# A minibinder against an Enterobacterales integrase/recombinase

The binder covers a largely helical surface of the target, an integrase/recombinase from Enterobacterales. Leucine, valine, methionine, alanine and cysteine side chains form a nonpolar patch there, bordered by acidic and basic residues. The 65-residue starting design meets it mainly with helices 3 and 4 and the loop between them.

Target sequence: MTDVALSQDVSRFLRYLGVERQLSPITLLNYQRQLDAIIALAGEAGLKSWQQCDAVMVRVLRCAVDAKGLALPVWRYVSRHCVAFLTG

Starting design: PSISDIEPEIFANIFEALSRNKPEARRFLKKLSKSKSKRVRITGRDFLEALDKGYSPEFLVKVLQ

Predicted starting complex, target first:
Amino acid sequence: MTDVALSQDVSRFLRYLGVERQLSPITLLNYQRQLDAIIALAGEAGLKSWQQCDAVMVRVLRCAVDAKGLALPVWRYVSRHCVAFLTG
Amino acid sequence: PSISDIEPEIFANIFEALSRNKPEARRFLKKLSKSKSKRVRITGRDFLEALDKGYSPEFLVKVLQ
């Protein structure tokens, strides 16, 4: 089941990278696959929106990025959506 | 092999084997949290806290795999 709230900005983010960073279509496809995987993982943990992400989940998702060798832009997407809630 | 030298993929295999016995999984994560390797320490601490907050061992195995 694809979580719409977690993935709602993925297309805009990848379009920005493709236009601004001149990344190849193959690279963007790989980032999309990696984003889909990390979003599915968060959804399996019960996350319905990035606002529900707590500090523990952020650190666990970072472990996933490191363990799976995911690209830095993938972590940037996740952390951007989660960081605003670390203080709240 | 030393816990401090274990690659993250190997952590997943060891943790998966231990995950069906939560007390042993917790002891393993405590050992990791005292590792000389920063990456291993962080993983051990974060997973131990995640277990205590009720995240399932099955989810945590998927994080590493």

All structures and binding outcomes on this page are computer predictions, not measurements. Mutations are always in the binder, and each candidate is built on, and compared with, the best design so far.

## 1. F47Y/E49D

With F47Y/E49D, predicted binding is greatly reduced. In the starting design, helix 3 sets Phe47 against target Cys63, while its Glu49 touches target Val56 and forms a salt bridge with target Arg59. Tyrosine adds a polar hydroxyl and aspartate shortens the acid's reach. Either could matter, but the candidate has no reliable placement to show which.

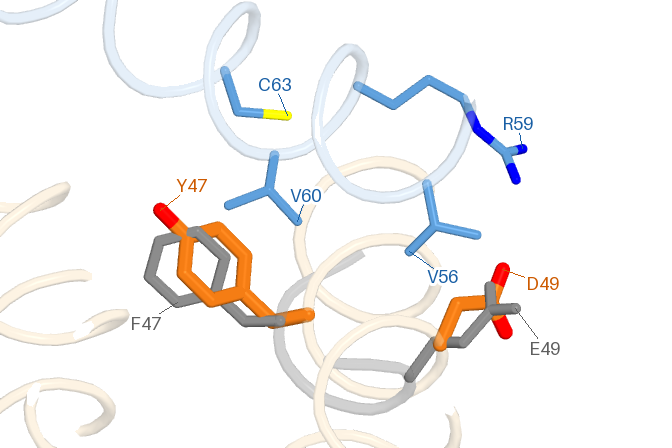
F47Y/E49D near target Val56, Arg59 and Cys63, with old side chains gray, new ones orange and target residues blue. These views use one predicted model apiece and draw its polar contacts as dashes; a bond that most other predictions lack is treated as absent in the text.

## 2. L60W/Q65D

L60W/Q65D makes the modelled interface deteriorate sharply, leaving the binder's position uncertain. Leu60, in binder helix 4, normally rests on target Val60, and the binder's terminal Gln65 only grazes target Lys68. An aspartate near lysine seems chemically reasonable, so crowding by tryptophan is the likelier cause, though it is not tested alone.

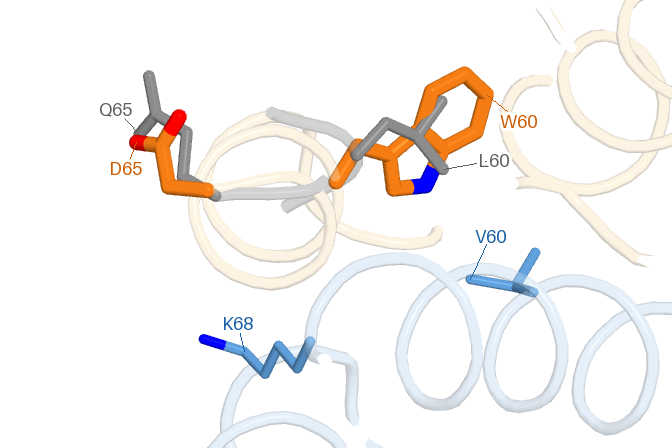
L60W/Q65D with target Val60 and Lys68.

## 3. F59Y/V63L

Predicted affinity falls steeply for F59Y/V63L. Both original residues project from binder helix 4 into the nonpolar patch: Phe59 covers target Leu41, Ala45, Met57 and Val60, and Val63 meets target Val60, Cys63 and Ala64. No convincing complex emerges, suggesting that this surface leaves little room for an added hydroxyl, a longer side chain, or the two together.

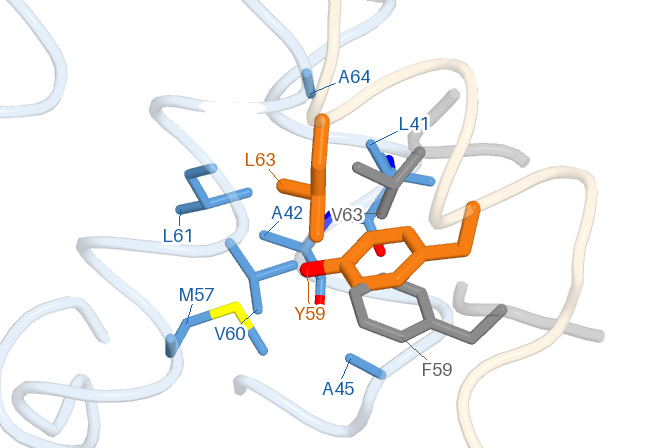
F59Y/V63L laid onto the earlier design's pose, near target Leu41, Ala45, Met57, Val60 and Ala64.

## 4. A50I/F59H/V63H

A50I/F59H/V63H is expected to hurt binding badly. The histidines put polar rings where binder Phe59 and Val63 supplied hydrocarbon, which may be costly against the patch. Isoleucine also enlarges Ala50 in binder helix 3, which only brushed target Val56 and Val60. The new contacts cannot be established.

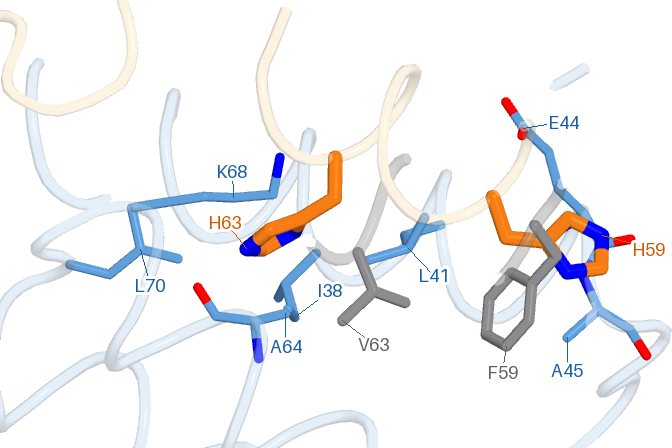
F59H/V63H laid onto the earlier design's pose, near target Leu41, Glu44, Ala45 and Ala64.

## 5. D46E/Y55E/K62Q

For D46E/Y55E/K62Q, the modelled interface deteriorates severely and the binder finds no clear position. Beforehand, its Asp46 lies against target Arg59, and its loop residue Tyr55 covers target Ala45, Val56 and Met57. Binder Lys62, in helix 4, has a salt bridge to target Glu44 and a backbone hydrogen bond to target Lys68. Trading the ring for an acid probably costs packing, and neutral glutamine cannot keep the salt bridge.

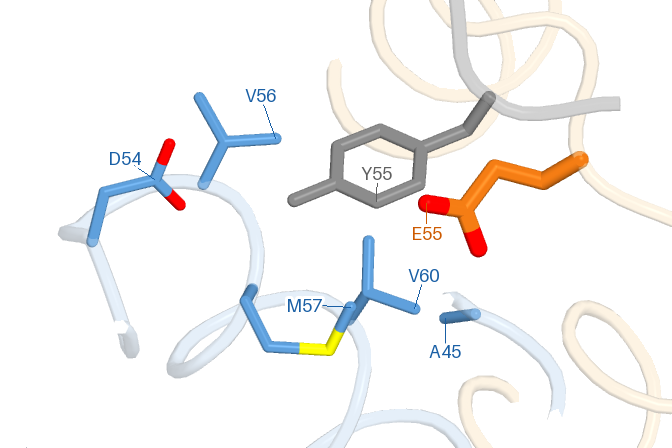
Y55E laid onto the earlier design's pose, near target Ala45, Val56 and Met57.

## 6. E49Y/L64D

E49Y/L64D leaves predicted binding much reduced. A bulky ring replaces binder Glu49 beside target Val56 and Arg59, and a charge replaces Leu64 in binder helix 4, which lightly touched target Ala67. Crowding or a weakened helix could be responsible, but the pose is too uncertain to tell.

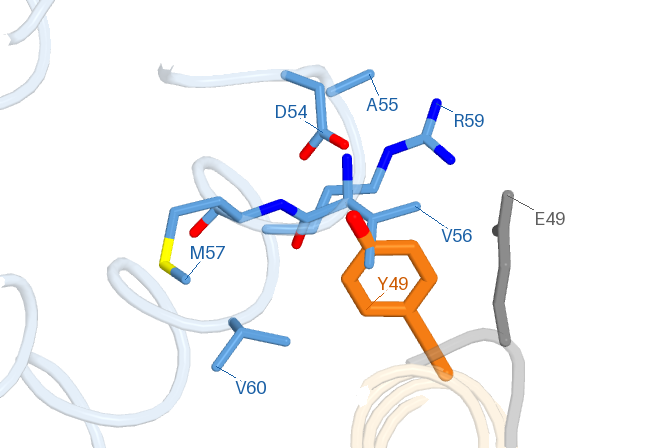
E49Y laid onto the earlier design's pose, near target Val56 and Arg59.

## 7. Y55R/K62R/Q65A

With Y55R/K62R/Q65A, predicted affinity falls a long way, and no dependable arrangement is found. Arginine at binder position 62 could in principle still pair with target Glu44, and binder Gln65 had little contact to lose. Suspicion therefore falls on position 55, where a charge again replaces the ring covering nonpolar target residues.

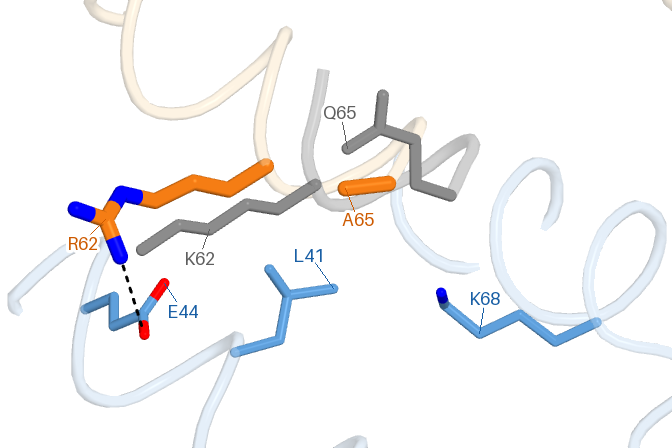
K62R/Q65A with target Leu41, Glu44 and Lys68.

## 8. E7R/E49A

E7R/E49A improves predicted binding. Binder Ala49 keeps the contact with target Val56 but gives up the salt bridge to target Arg59, and binder Lys62 now also packs against target Glu44. Position 7, in a binder loop, makes no lasting contact before or after. The lost salt bridge appears dispensable, and helix-friendly alanine may suit its valine neighbor, although neither mutation can be credited alone. Both are carried forward.

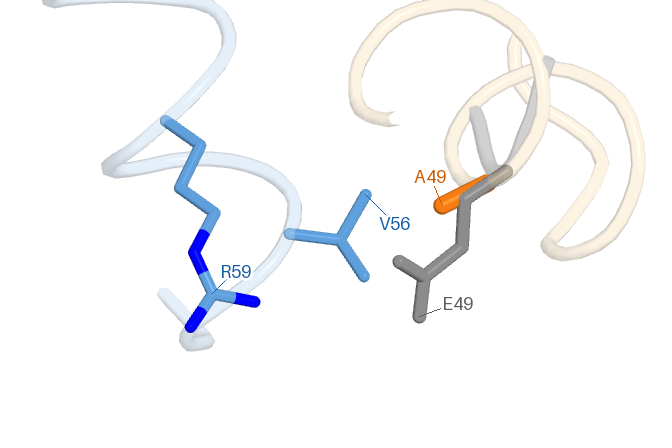
E49A with target Val56 and Arg59.

## 9. F11N/V63A

Predicted binding is reduced by F11N/V63A. Binder Val63 now reaches target Leu41 as well as Val60, Cys63 and Ala64, whereas alanine retains only Leu41. That lost packing is a plausible cause. Position 11, in binder helix 1, has no steady target contact as either residue, though asparagine could affect the binder's own fold.

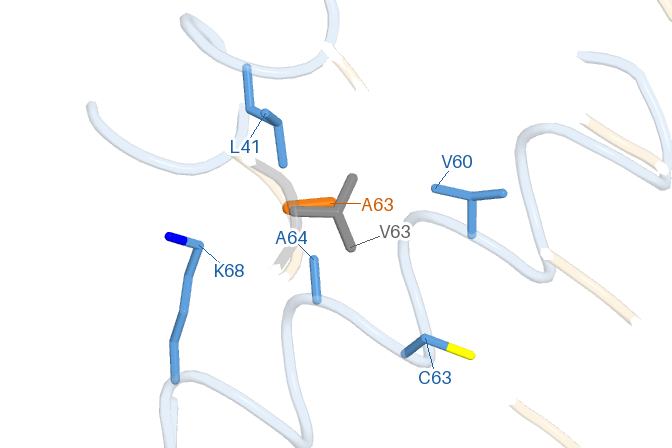
V63A with target Leu41, Val60, Cys63 and Ala64.

## 10. D46E/F47I

D46E/F47I is expected to hurt considerably. It lengthens the binder's acid next to target Arg59 and swaps the flat ring on target Cys63 for a branched side chain. Charge and hydrophobicity are broadly conserved, so shape may be what matters here, but there is no trustworthy pose to confirm it.

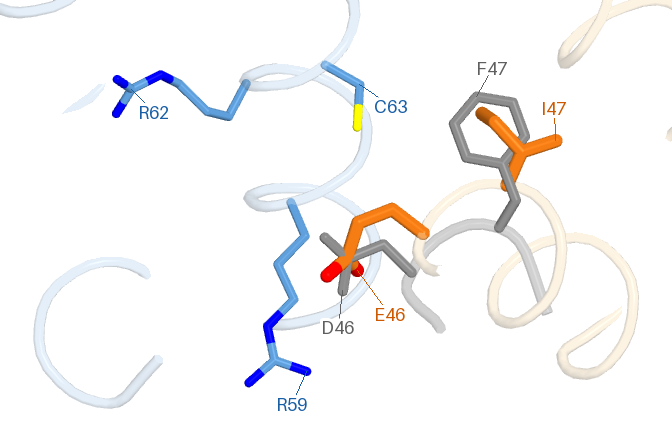
D46E/F47I with target Arg59, Arg62 and Cys63.

## 11. Y55W/F59Y

On introducing Y55W/F59Y, the modelled interface deteriorates drastically, and the binder no longer docks consistently. Its Tyr55 and Phe59 share target Ala45 and Met57, with Phe59 now touching target Glu44 too. Both replacements are aromatic but larger, so these neighboring rings may need a close fit that aromatic character alone does not provide.

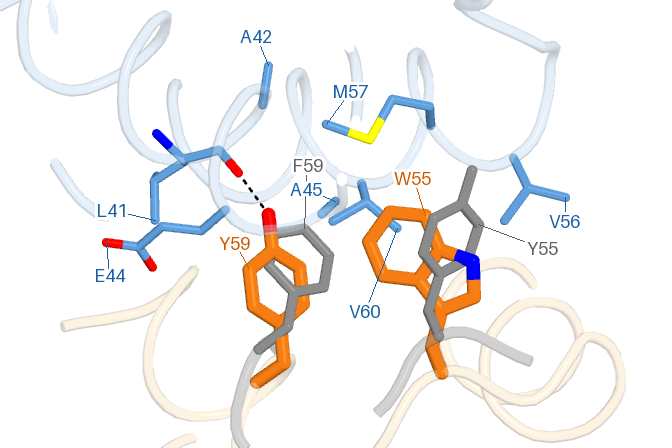
Y55W/F59Y with target Leu41, Ala45, Val56 and Met57.

## 12. F47I/A49G/F59A

Predicted affinity falls heavily with F47I/A49G/F59A. The binder loses its ring on target Cys63, its methyl group on target Val56, and the ring that spans the patch from target Leu41 to Val60. Removing so much nonpolar surface probably explains why no well-defined complex is predicted.

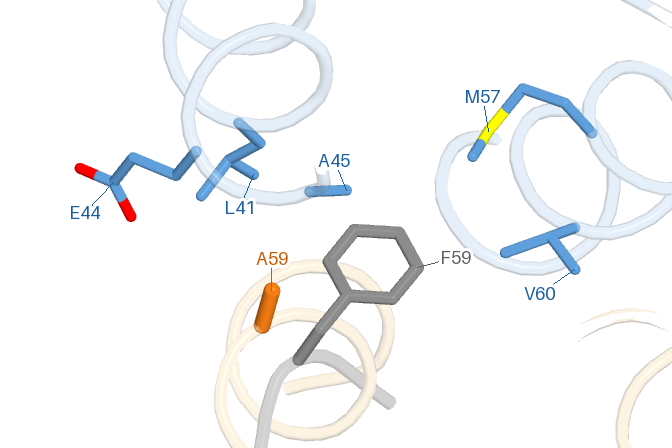
F59A with target Leu41, Glu44, Ala45, Met57 and Val60.

## 13. K53I/Y55M/Q65Y

K53I/Y55M/Q65Y strongly reduces predicted binding. In binder helix 3, Ile53 touches target Val56 but forfeits the salt bridge that lysine made with target Asp54. Binder Met55 keeps target Met57 and reaches Val60, while leaving Ala45 and Val56. Binder Tyr65 gains a backbone hydrogen bond to target Lys68.

Elsewhere, binder Phe59 loses target Met57 and Val60, and binder Leu60 also comes off target Val60. The new contacts apparently cannot offset the missing salt bridge and disturbed central packing.

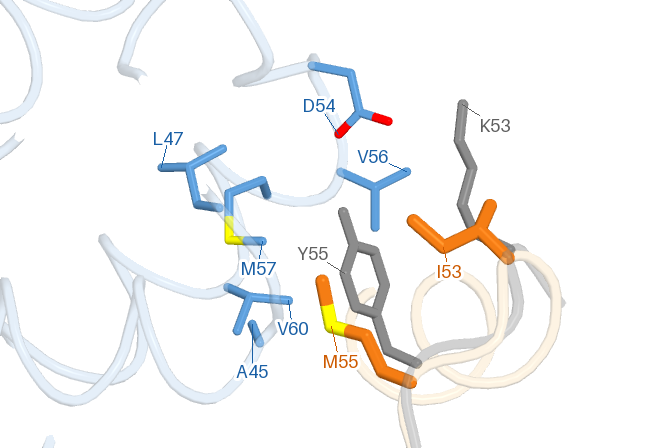
K53I/Y55M with target Ala45, Asp54, Val56, Met57 and Val60.

## 14. R45W/D46Q

R45W/D46Q brings a large fall in predicted affinity. Arg45, in binder helix 3, sat near the like charge of target Arg59, whereas tryptophan makes no steady contact. Binder Gln46 stays on target Arg59 and adds Cys63, while binder Val63 loses target Leu41. These modest, partly favorable-looking changes do not explain the size of the fall.

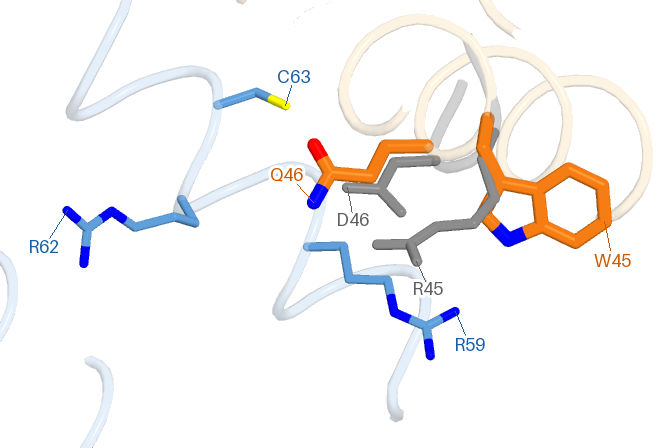
R45W/D46Q with target Arg59, Arg62 and Cys63.

## 15. D46A/V61M

With D46A/V61M, the modelled interface improves. Binder Ala46 still lies against target Arg59, so that contact needs no acid. Position 61, in binder helix 4, has no steady target contact either way. Binder Arg45 is no longer close to target Arg59, but binder Arg39 approaches the like charge of target Arg62. Binder Phe59 loses target Val60, and binder Val63 loses target Leu41.

These mixed changes leave the gain unexplained, though alanine may stabilize helix 3 better than aspartate. Both mutations are kept.

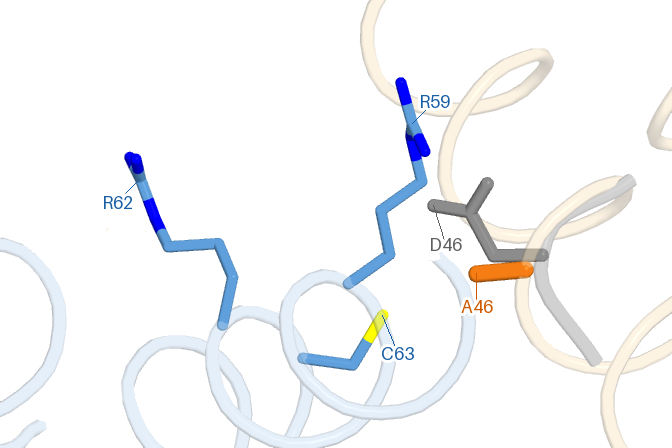
D46A with target Arg59, Arg62 and Cys63.

## 16. R45K/A50G/L64A

Predicted affinity rises with R45K/A50G/L64A. The new binder residues touch the target only lightly: Lys45 at Arg59, Gly50 at Val56 and Val60, and Ala64 at Ala67. The clearer change is that binder Phe59 regains target Val60 and binder Val63 regains target Leu41. Smaller side chains may together let helix 4 settle onto the patch. All three mutations are carried forward.

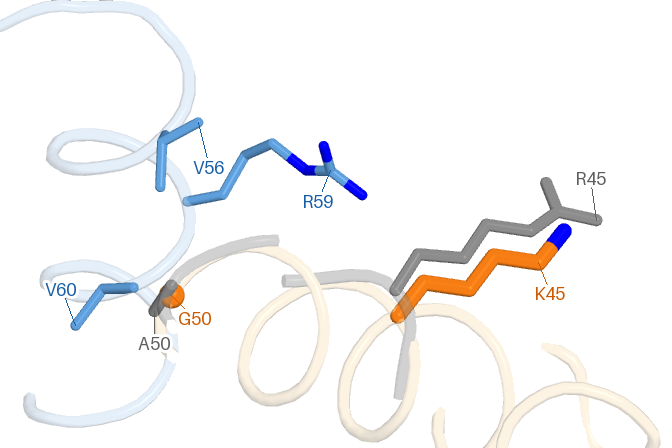
R45K/A50G with target Val56, Arg59 and Val60.

## 17. F47W/V63E

F47W/V63E greatly reduces predicted binding, and the binder's placement becomes unreliable. Tryptophan enlarges the ring that rested on target Cys63. Glutamate puts a charge where binder Val63 nestled among target Leu41, Val60, Cys63 and Ala64. Burying that charge is probably costly, though the larger ring may contribute.

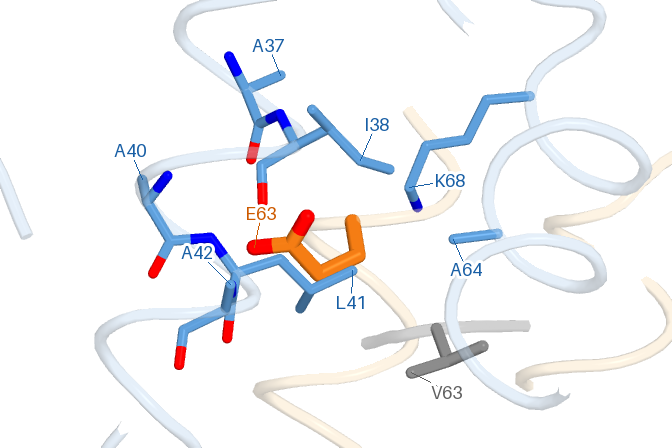
V63E laid onto the earlier design's pose, near target Leu41, Ala64 and Lys68.

## The resulting design

Candidate 16 is the best overall. It carries E7R/R45K/D46A/E49A/A50G/V61M/L64A, with a confidently modelled interface and predicted binding far better than at the start.

Final sequence: PSISDIRPEIFANIFEALSRNKPEARRFLKKLSKSKSKRVRITGKAFLAGLDKGYSPEFLMKVAQ

The original nonpolar contact residues of helices 3 and 4 and their connecting loop are largely retained. Although neither is mutated, binder Phe11 now rests on target Asp66 and Ala67, and binder Arg39 forms a salt bridge with target Asp66.

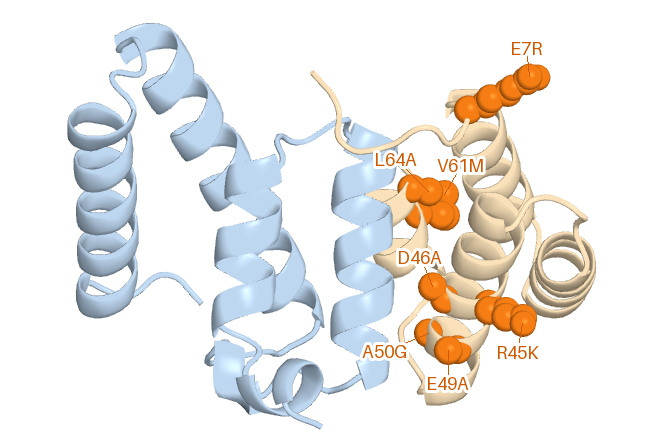
The final complex, with the target pale blue, the binder pale orange and side chains that differ from the start as orange spheres.

## What this target wants from a binder

The predictions favor closely fitted hydrophobic side chains over the target's Leu41, Ala45, Val56, Met57, Val60, Cys63 and Ala64. The binder supplies phenylalanines at 47 and 59, tyrosine at 55, leucine at 60 and valine at 63. Every candidate altering one of these fares worse, even with conservative substitutions, although each carries more than one mutation.

Around the patch, the favored design keeps positive charges facing the target's acids: binder Lys53 with Asp54, Lys62 with Glu44, and Arg39 with Asp66. Near target Val56 and Arg59, the predictions favor small neutral residues, with alanine at binder positions 46 and 49 and no need for a salt bridge. Glycine at 50 and alanine at 64 also belong to a favored combination.

The changes the predictions argue against are charged or more polar groups on the patch, bulkier residues at its packed positions, and trimming the side chains that cover it.